The target is a DUF6869 domain-containing protein from Rhodobacterales. Its binding site spans several helices and their connecting loops, where acidic side chains lie among hydrophobic patches.

Target sequence: MIPRATVAAALDLPADTDALPEGDLPVDRLARRMLDAMARPDTDETNLWTLDLFHHLCRSAPDLALDTVLAMLDAAPDSAAEIGAGPLTDLMTASGAEVIDRIEGDDRPALTDALREVDATTFEHPFLRARIEAAQG

The starting design is a 71-residue minibinder: MKGLSRREGRELYERRLRRFLRRREAFLKELRRLAAAEAERAGEEAARRLARREIAKFFEKYMPNPAQPNF

This is the structural model for those sequences.
Amino acid sequence: MIPRATVAAALDLPADTDALPEGDLPVDRLARRMLDAMARPDTDETNLWTLDLFHHLCRSAPDLALDTVLAMLDAAPDSAAEIGAGPLTDLMTASGAEVIDRIEGDDRPALTDALREVDATTFEHPFLRARIEAAQG
Amino acid sequence: MKGLSRREGRELYERRLRRFLRRREAFLKELRRLAAAEAERAGEEAARRLARREIAKFFEKYMPNPAQPNF
Repeated sequence: MIPRATVAAALDLPADTDALPEGDLPVDRLARRMLDAMARPDTDETNLWTLDLFHHLCRSAPDLALDTVLAMLDAAPDSAAEIGAGPLTDLMTASGAEVIDRIEGDDRPALTDALREVDATTFEHPFLRARIEAAQG
Repeated sequence: MKGLSRREGRELYERRLRRFLRRREAFLKELRRLAAAEAERAGEEAARRLARREIAKFFEKYMPNPAQPNF
């Protein structure tokens, strides 16, 4: 569950705003809405707010961002390349050090496929870069 | 993503993200102006009602059903 206040903060709204739906946002729902946004034609802006929220989570709550990536991979393993190139790259760039232990411990083939789309050469920290490369197989 | 490189896939994702960020920024800037004017005209409660309506309208375009009781 992503706290409602976190959604408000990501969208630059007051924490006590009454303009957002009540309740917390399930990770599975965020994942499905992100996949929907990524599958639409470039001119269609439905659900684009979810990319904004996810970008915020990559910095503010990396474990929730990883949970969301894993939920996307579970829902759409055939999109692993797209999930790797976009959201997973964003997460690794922002907080790779915070999530790499969990990534190394996860055995989903779709996660390995997604990781292969992360360009490890863009990571300046050689220790993190090497761990990413190893996780790519 | 037939025929897209890792760089092209990443750039498409980032372009979509930046587009929404620009729209949200422009909207919130205009909303602050409108809410301040409404507060002066009719008080803080009227300004909050205006802000609530405008935020709901903005996100209806991007959030399929922002009026639902949950996300």

Every structure and binding outcome here is a computational prediction, and none comes from an assay. Each variant is made from, and compared with, the best design so far, called the parent.

Problem. Binder R24, in helix 1, lies against target L11 and forms a salt bridge with D52, while the binder's loop residue M63 rests on target W49. We need a binder at least as good as the parent. Does R24->L with M63->W clear that bar?

Solution. Yes, it is predicted to match the parent, which we keep. L24 retains target L11 but loses the bridge, and W63 adds target P21. A loss and a gain may cancel.

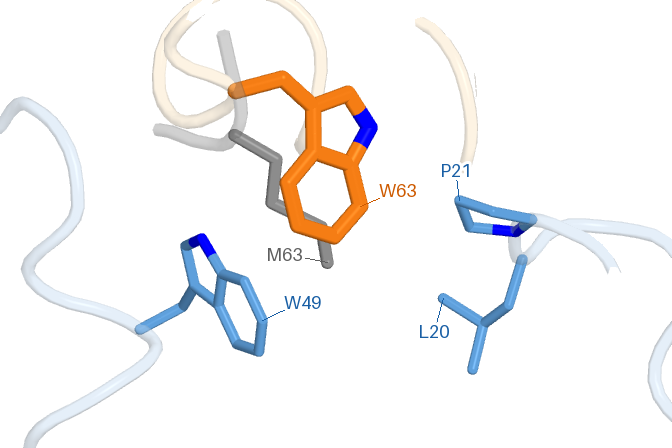
M63->W beside target L20, P21 and W49, with the old side chain gray, the new one orange and target residues blue. Here and below, any dashes link polar atoms that lie close in one sampled model; the text counts only contacts that most of the models share.

Problem. Suppose binder R24, beside target L11 and D52, keeps its charge. Will R24->K let the binder engage the target more strongly?

Solution. Yes, predicted binding is stronger, and this variant becomes the parent. K24 keeps both partners, adding a salt bridge to target D12 and a hydrogen bond to the A10 backbone. Lysine's compact charged tip may fit better between the acids in this design.

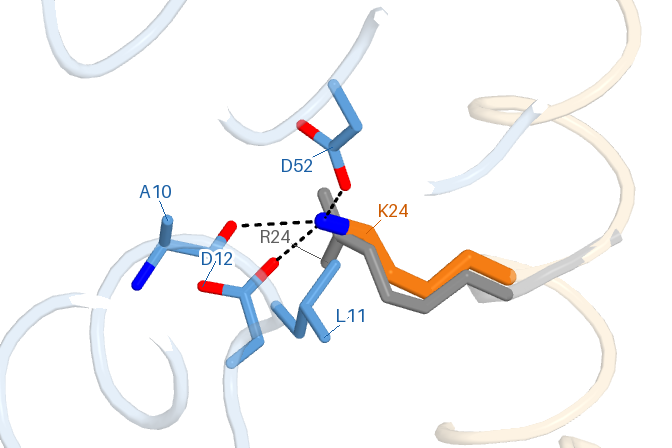
R24->K among target A10, L11, D12 and D52.

Problem. Binder P66, in helix 3, only grazes target P21. Does P66->V reduce affinity?

Solution. No, predicted affinity seems steady, and the parent stays. Valine merely brushes target A19 and P21, perhaps too short to gain a useful hold.

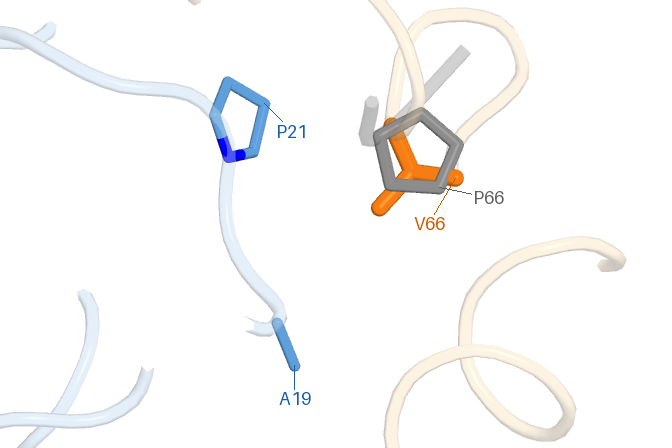
P66->V near target A19 and P21.

Problem. In helix 1, binder L12 skims target D42, while binder R19 forms salt bridges with target D42 and E45. Is a variant with L12->R and R19->A at least as good as the parent?

Solution. Yes, it is computed to be level, so the parent stands. A19 loses contact, but R12 pairs with target D42 and hydrogen-bonds to the backbone of M38 and R40. One arginine may be standing in for the other.

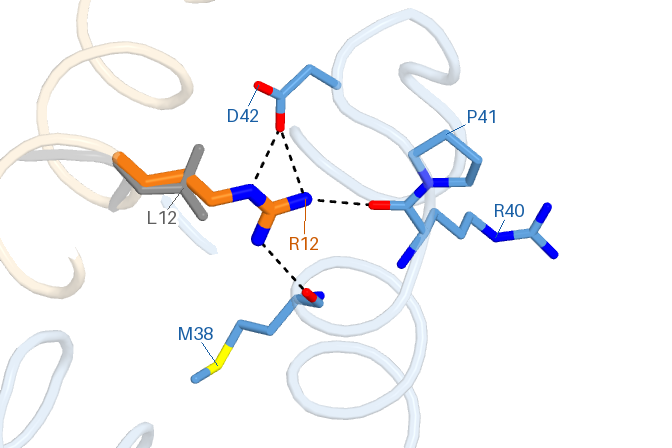
L12->R with target M38, R40, P41 and D42.

Problem. Binder L21, in helix 1, leans on target D52, and N70 in the binder's tail lightly touches target P21 and R29. Will L21->R with N70->D strengthen binding?

Solution. No, modelled binding is about the same, and neither is kept. R21 pairs with target D52, and D70 with target R29. Such salt bridges may only just repay the cost of taking charges out of water.

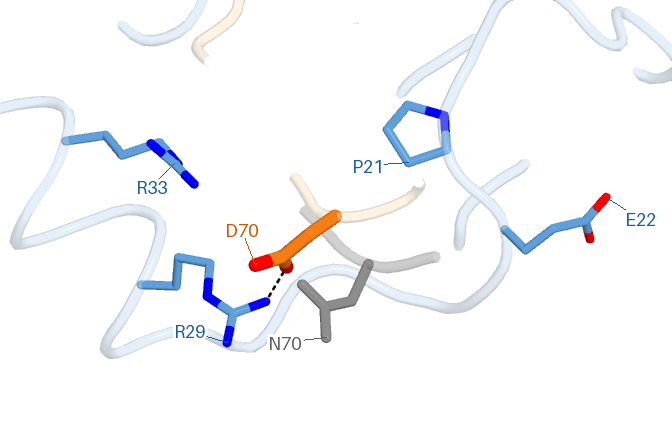
N70->D near target P21, E22, R29 and R33.

Problem. Binder R10, in helix 1, contacts target A85, T89, D90 and the G86 backbone. The binder's terminal F71 nestles among target V7, L20, P21, D24, L25 and W49. Does R10->K with F71->W reduce affinity?

Solution. No, predicted affinity rises, and both are carried forward. K10 keeps only target T89, while nearby binder Y13 gains a hydrogen bond to target D90. W71 adds target P26 and hydrogen bonds to the G23 and D24 backbone. The larger ring, with its NH donor, plausibly suits this loop, though neither substitution is tested alone.

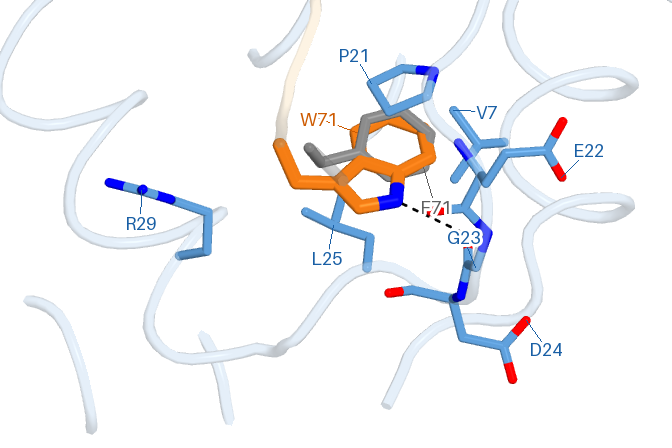
F71->W among target V7, P21, E22, G23, D24, L25 and R29.

Problem. Along helix 1, binder R15 forms a salt bridge with target D42, and binder L21 meets target D52. Does R15->E with L21->H measure up to the parent?

Solution. No, it is predicted to fall short and is set aside. Neither new side chain holds a lasting contact. Glutamate near target D42 probably turns attraction into repulsion, but losing the leucine's packing may also matter.

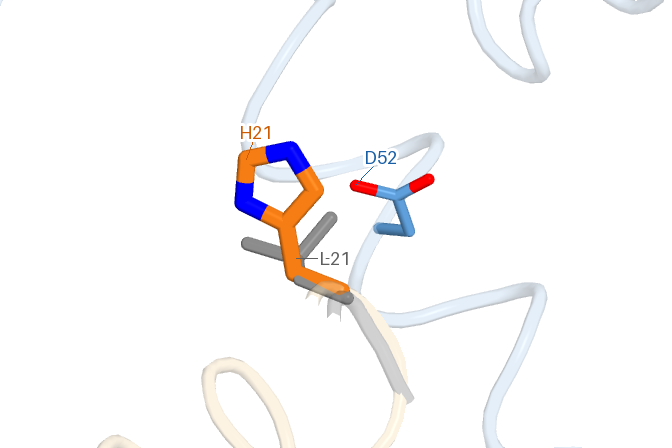
L21->H beside target D52.

Problem. Binder F59, in helix 2, presses against target L11 and L13. Will F59->A give a stronger grip?

Solution. Yes, the computed grip is stronger, making this the new parent. A59 only brushes target A19, so local contacts do not explain the gain. Elsewhere, binder R16 gains bonds to target D42 and the A37 backbone while losing its bridge to E82. Removing the ring may let the binder settle differently.

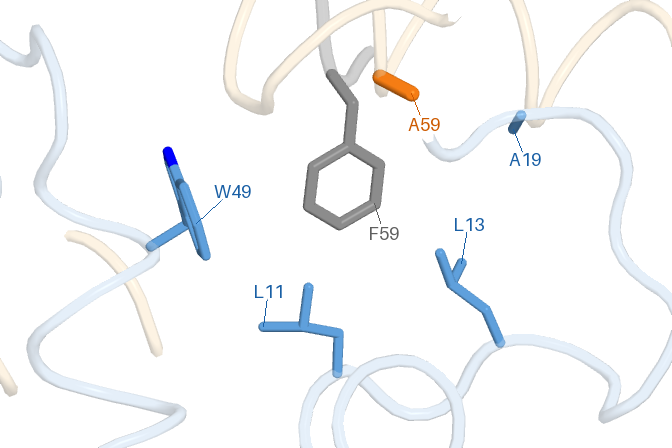
F59->A with target L11, L13, A19 and W49.

Problem. Binder R6, early in helix 1, hydrogen-bonds to the backbone of target R116 and E117 and pairs with D119. Does R6->N cost affinity?

Solution. No, affinity looks unchanged in the prediction, and the parent remains. N6 retains only packing against target E117, which suggests that the arginine's polar bonds bring little net benefit.

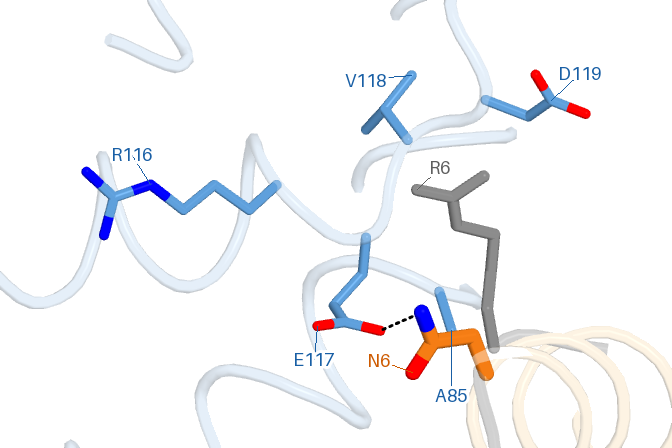
R6->N near target A85, R116, E117, V118 and D119.

Problem. Binder P66 now rests on target A19, while P69 in the binder's tail has no stable partner. Does P66->L with P69->G at least equal the parent?

Solution. Yes, and it is predicted to surpass it, so both join the parent. L66 reaches target P21 and W49, and G69 grazes P21. Leucine may cover hydrophobic surface that valine missed, but glycine's flexibility could contribute too.

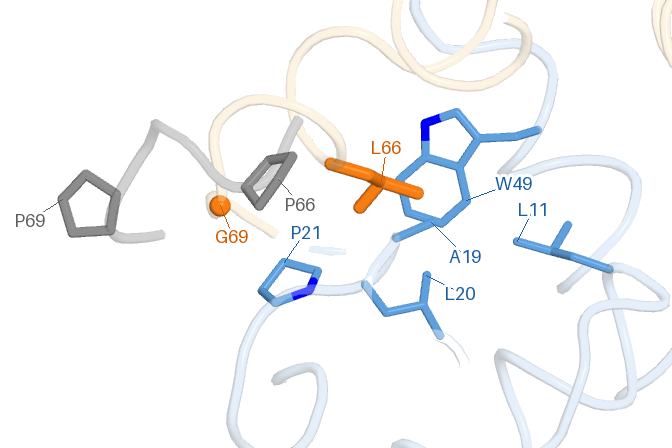
P66->L and P69->G near target L11, A19, L20, P21 and W49, with the old binder laid onto the new pose.

Problem. Binder L4, in the opening loop, makes glancing contact with target E82. Will L4->H tighten binding?

Solution. No, expected binding is much the same, and L4 stays. Histidine finds no steady partner, so this position probably contributes little with either residue.

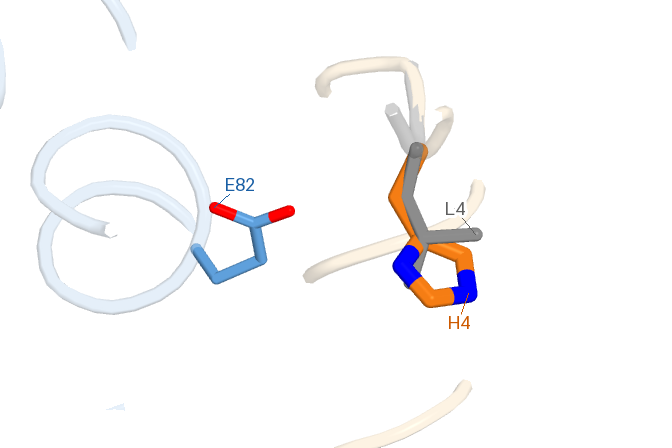
L4->H beside target E82.

Problem. Binder R19 bridges to target D42 and E45 and also lies against L48. Does R19->L lower affinity?

Solution. No, modelled affinity holds, and the parent is unchanged. L19 gives up the salt bridges but still touches target E45 and L48. The charge appears dispensable, perhaps because binder R15 and R16 already engage target D42.

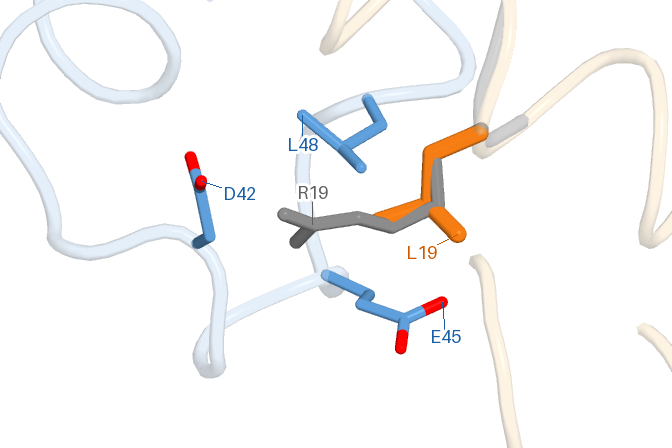
R19->L with target D42, E45 and L48.

Problem. Binder L12 sits at the fringe of target M38 and D42. Can L12->S keep pace with the parent?

Solution. Yes, it is predicted to tie, without displacing it. S12 just skims target D42, and the leucine probably buries too little surface to be missed.

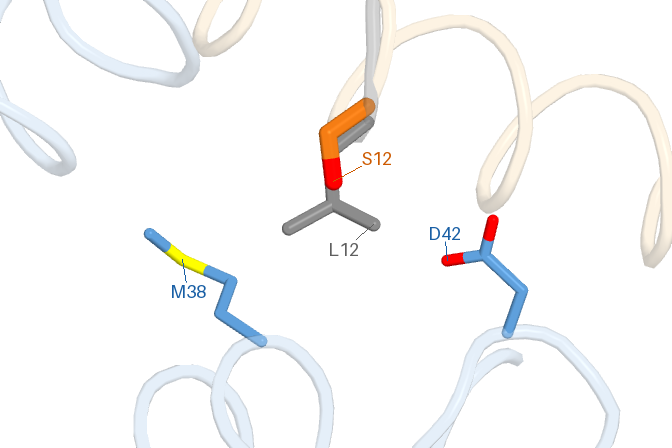
L12->S near target M38 and D42.

Problem. Binder K2, in the opening loop, pairs with target D78 and bonds through its backbone to E82. Binder R52, in helix 2, scarcely reaches target D18. Will K2->I with R52->A engage the target more strongly?

Solution. No, about as strongly by computation, and neither is adopted. I2 only brushes target E82, and A52 has no lasting contact. Both original charges may be too exposed to water to add much.

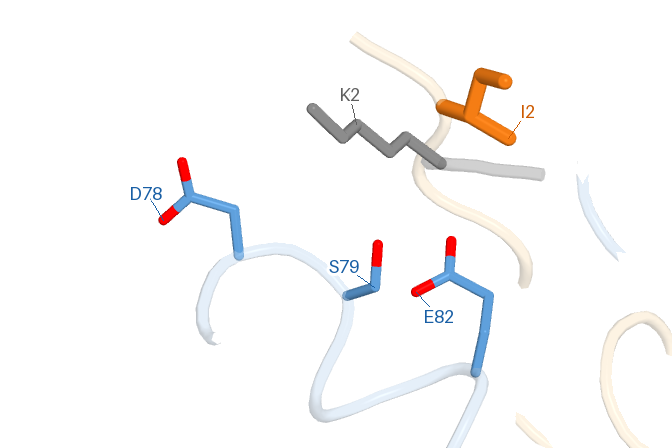
K2->I beside target D78, S79 and E82.

Problem. Binder R19 contacts target D42, E45 and L48. Binder N65, in helix 3, lies against target R33 and hydrogen-bonds to W49. Does R19->H with N65->Y weaken binding?

Solution. No, predicted affinity seems steady, and we keep the parent. H19 hydrogen-bonds to target E45 and still meets L48. Y65 loses the bond to target W49 but rests on R33 and T46. The replacement contacts may be worth about as much as the old ones.

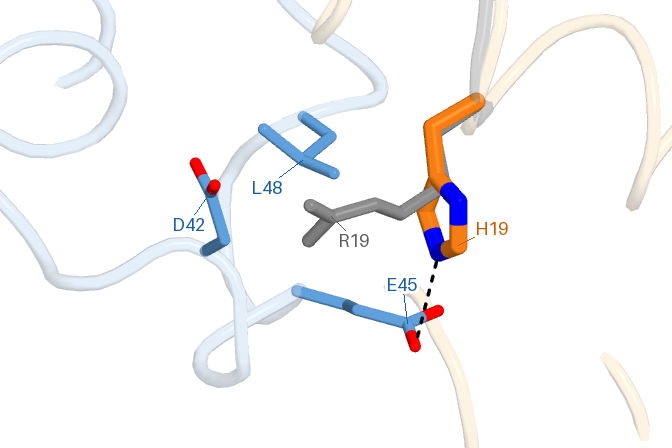
R19->H with target D42, E45 and L48.

Problem. Binder K24 links target D12 and D52, touches L11 and bonds to the A10 backbone. Does the reversal K24->R meet the standard of the current parent?

Solution. Yes, it is modelled as a match, though K24 stays. Arginine keeps only target L11 and D52. The contacts do not explain why lysine's earlier advantage fades, but its value may depend on the rest of the binder, which has since changed.

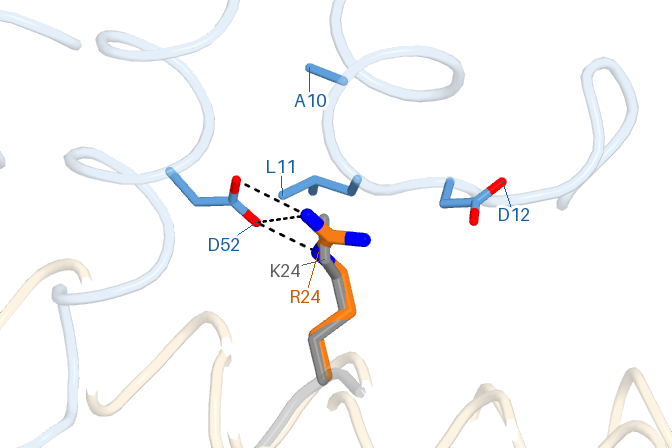
K24->R among target A10, L11, D12 and D52.

Problem. The binder's first residue, M1, rests on target M38 and E82, and binder R23 in helix 1 pairs with target E45. Will M1->L with R23->M improve binding?

Solution. No, predicted strength is similar, so the parent stands. L1 adds target A39 and S79, while M23 touches target E45 without a salt bridge. Extra packing may offset the lost charge, or neither may matter much.

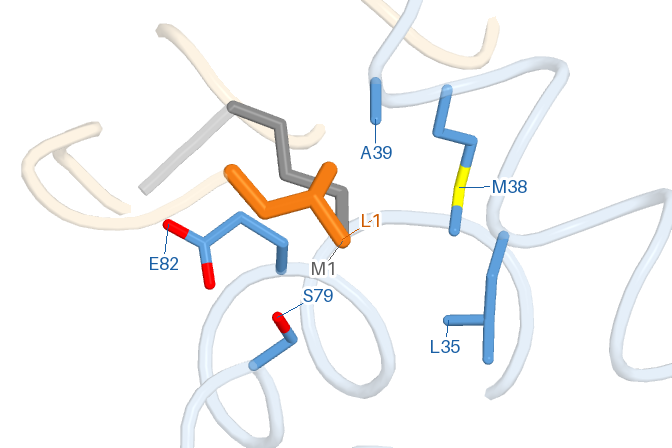
M1->L near target L35, M38, A39, S79 and E82.

Problem. Binder Y13, in helix 1, fits against target L51, G86 and P87 and hydrogen-bonds to D90. Binder R52 hardly touches target D18. Does Y13->M with R52->M reduce affinity?

Solution. Yes, predicted affinity falls, and the variant is dropped. M13 touches target M38 and L51 but loses G86, P87 and D90, while M52 settles against target D18. Since alanine is tolerated at binder position 52 in another pairing, losing the tyrosine is the likelier cause, though no variant isolates it.

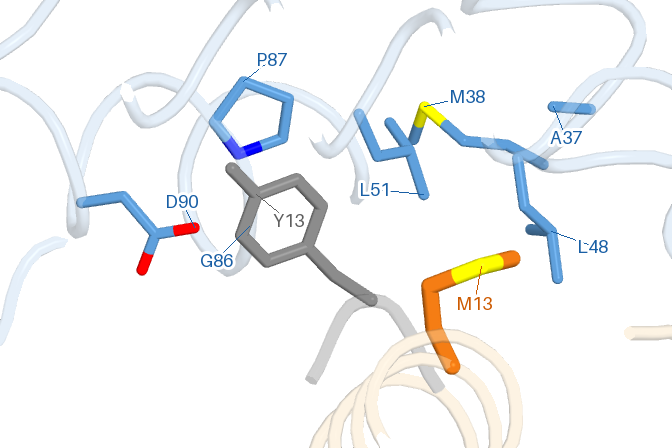
Y13->M among target A37, M38, L48, L51, G86, P87 and D90.

Problem. Return to binder N65, which meets target R33 and hydrogen-bonds to W49. Does N65->D clear the bar set by the parent?

Solution. Yes, it is predicted to match it, and the parent remains. D65 gains a salt bridge with target R33 and loses the bond to W49, apparently an even trade.

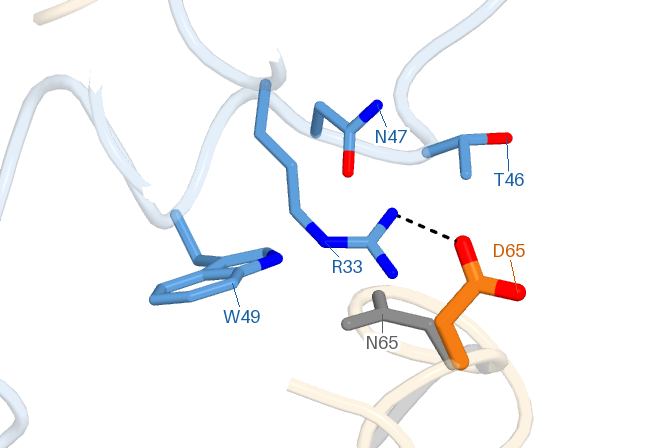
N65->D beside target R33, T46, N47 and W49.

The best design of the series carries R10->K, R24->K, F59->A, P66->L, P69->G and F71->W. It is predicted to bind far better than the start, with a confidently modelled interface.

Its sequence: MKGLSRREGKELYERRLRRFLRRKEAFLKELRRLAAAEAERAGEEAARRLARREIAKFAEKYMPNLAQGNW

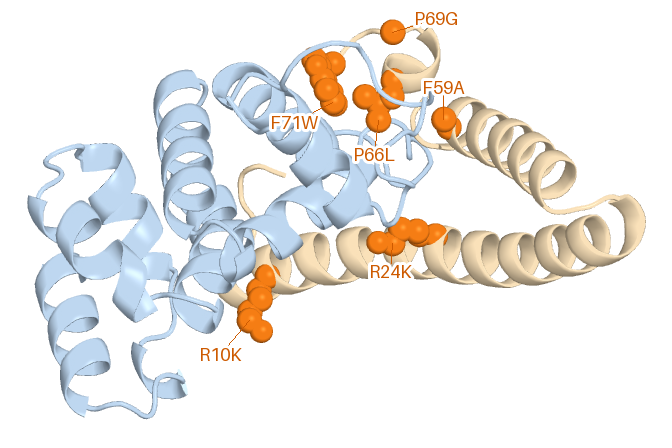
The whole final complex, with the target pale blue, the binder pale orange and side chains that differ from the start as orange spheres.

What, then, does this target want? The predictions favor a first helix with a hydrophobic face bordered by positive charge. Binder Y13 offers a ring to target L51, G86 and P87 and a hydroxyl to D90. Binder L17 and F20 cover the surface around target L48, W49, L51 and D52, although neither is varied. Binder R15 and R16 face target D42, and binder K24 sits between target D12 and D52, where arginine also serves in the best design.

Farther along the binder, the predictions favor a small residue at 59, leucine at 66 against target P21 and W49 together with glycine at 69, and tryptophan at 71 in the target's L20 to P26 loop, tested alongside lysine at binder position 10. Binder positions 4, 6, 12, 19 and 65 tolerate the replacements tried, and a new salt bridge is no guarantee of a predicted gain. The changes to avoid, each judged as a pair, are an acid at 15 with histidine at 21, and methionines at 13 and 52, where the loss of the tyrosine is the main suspect.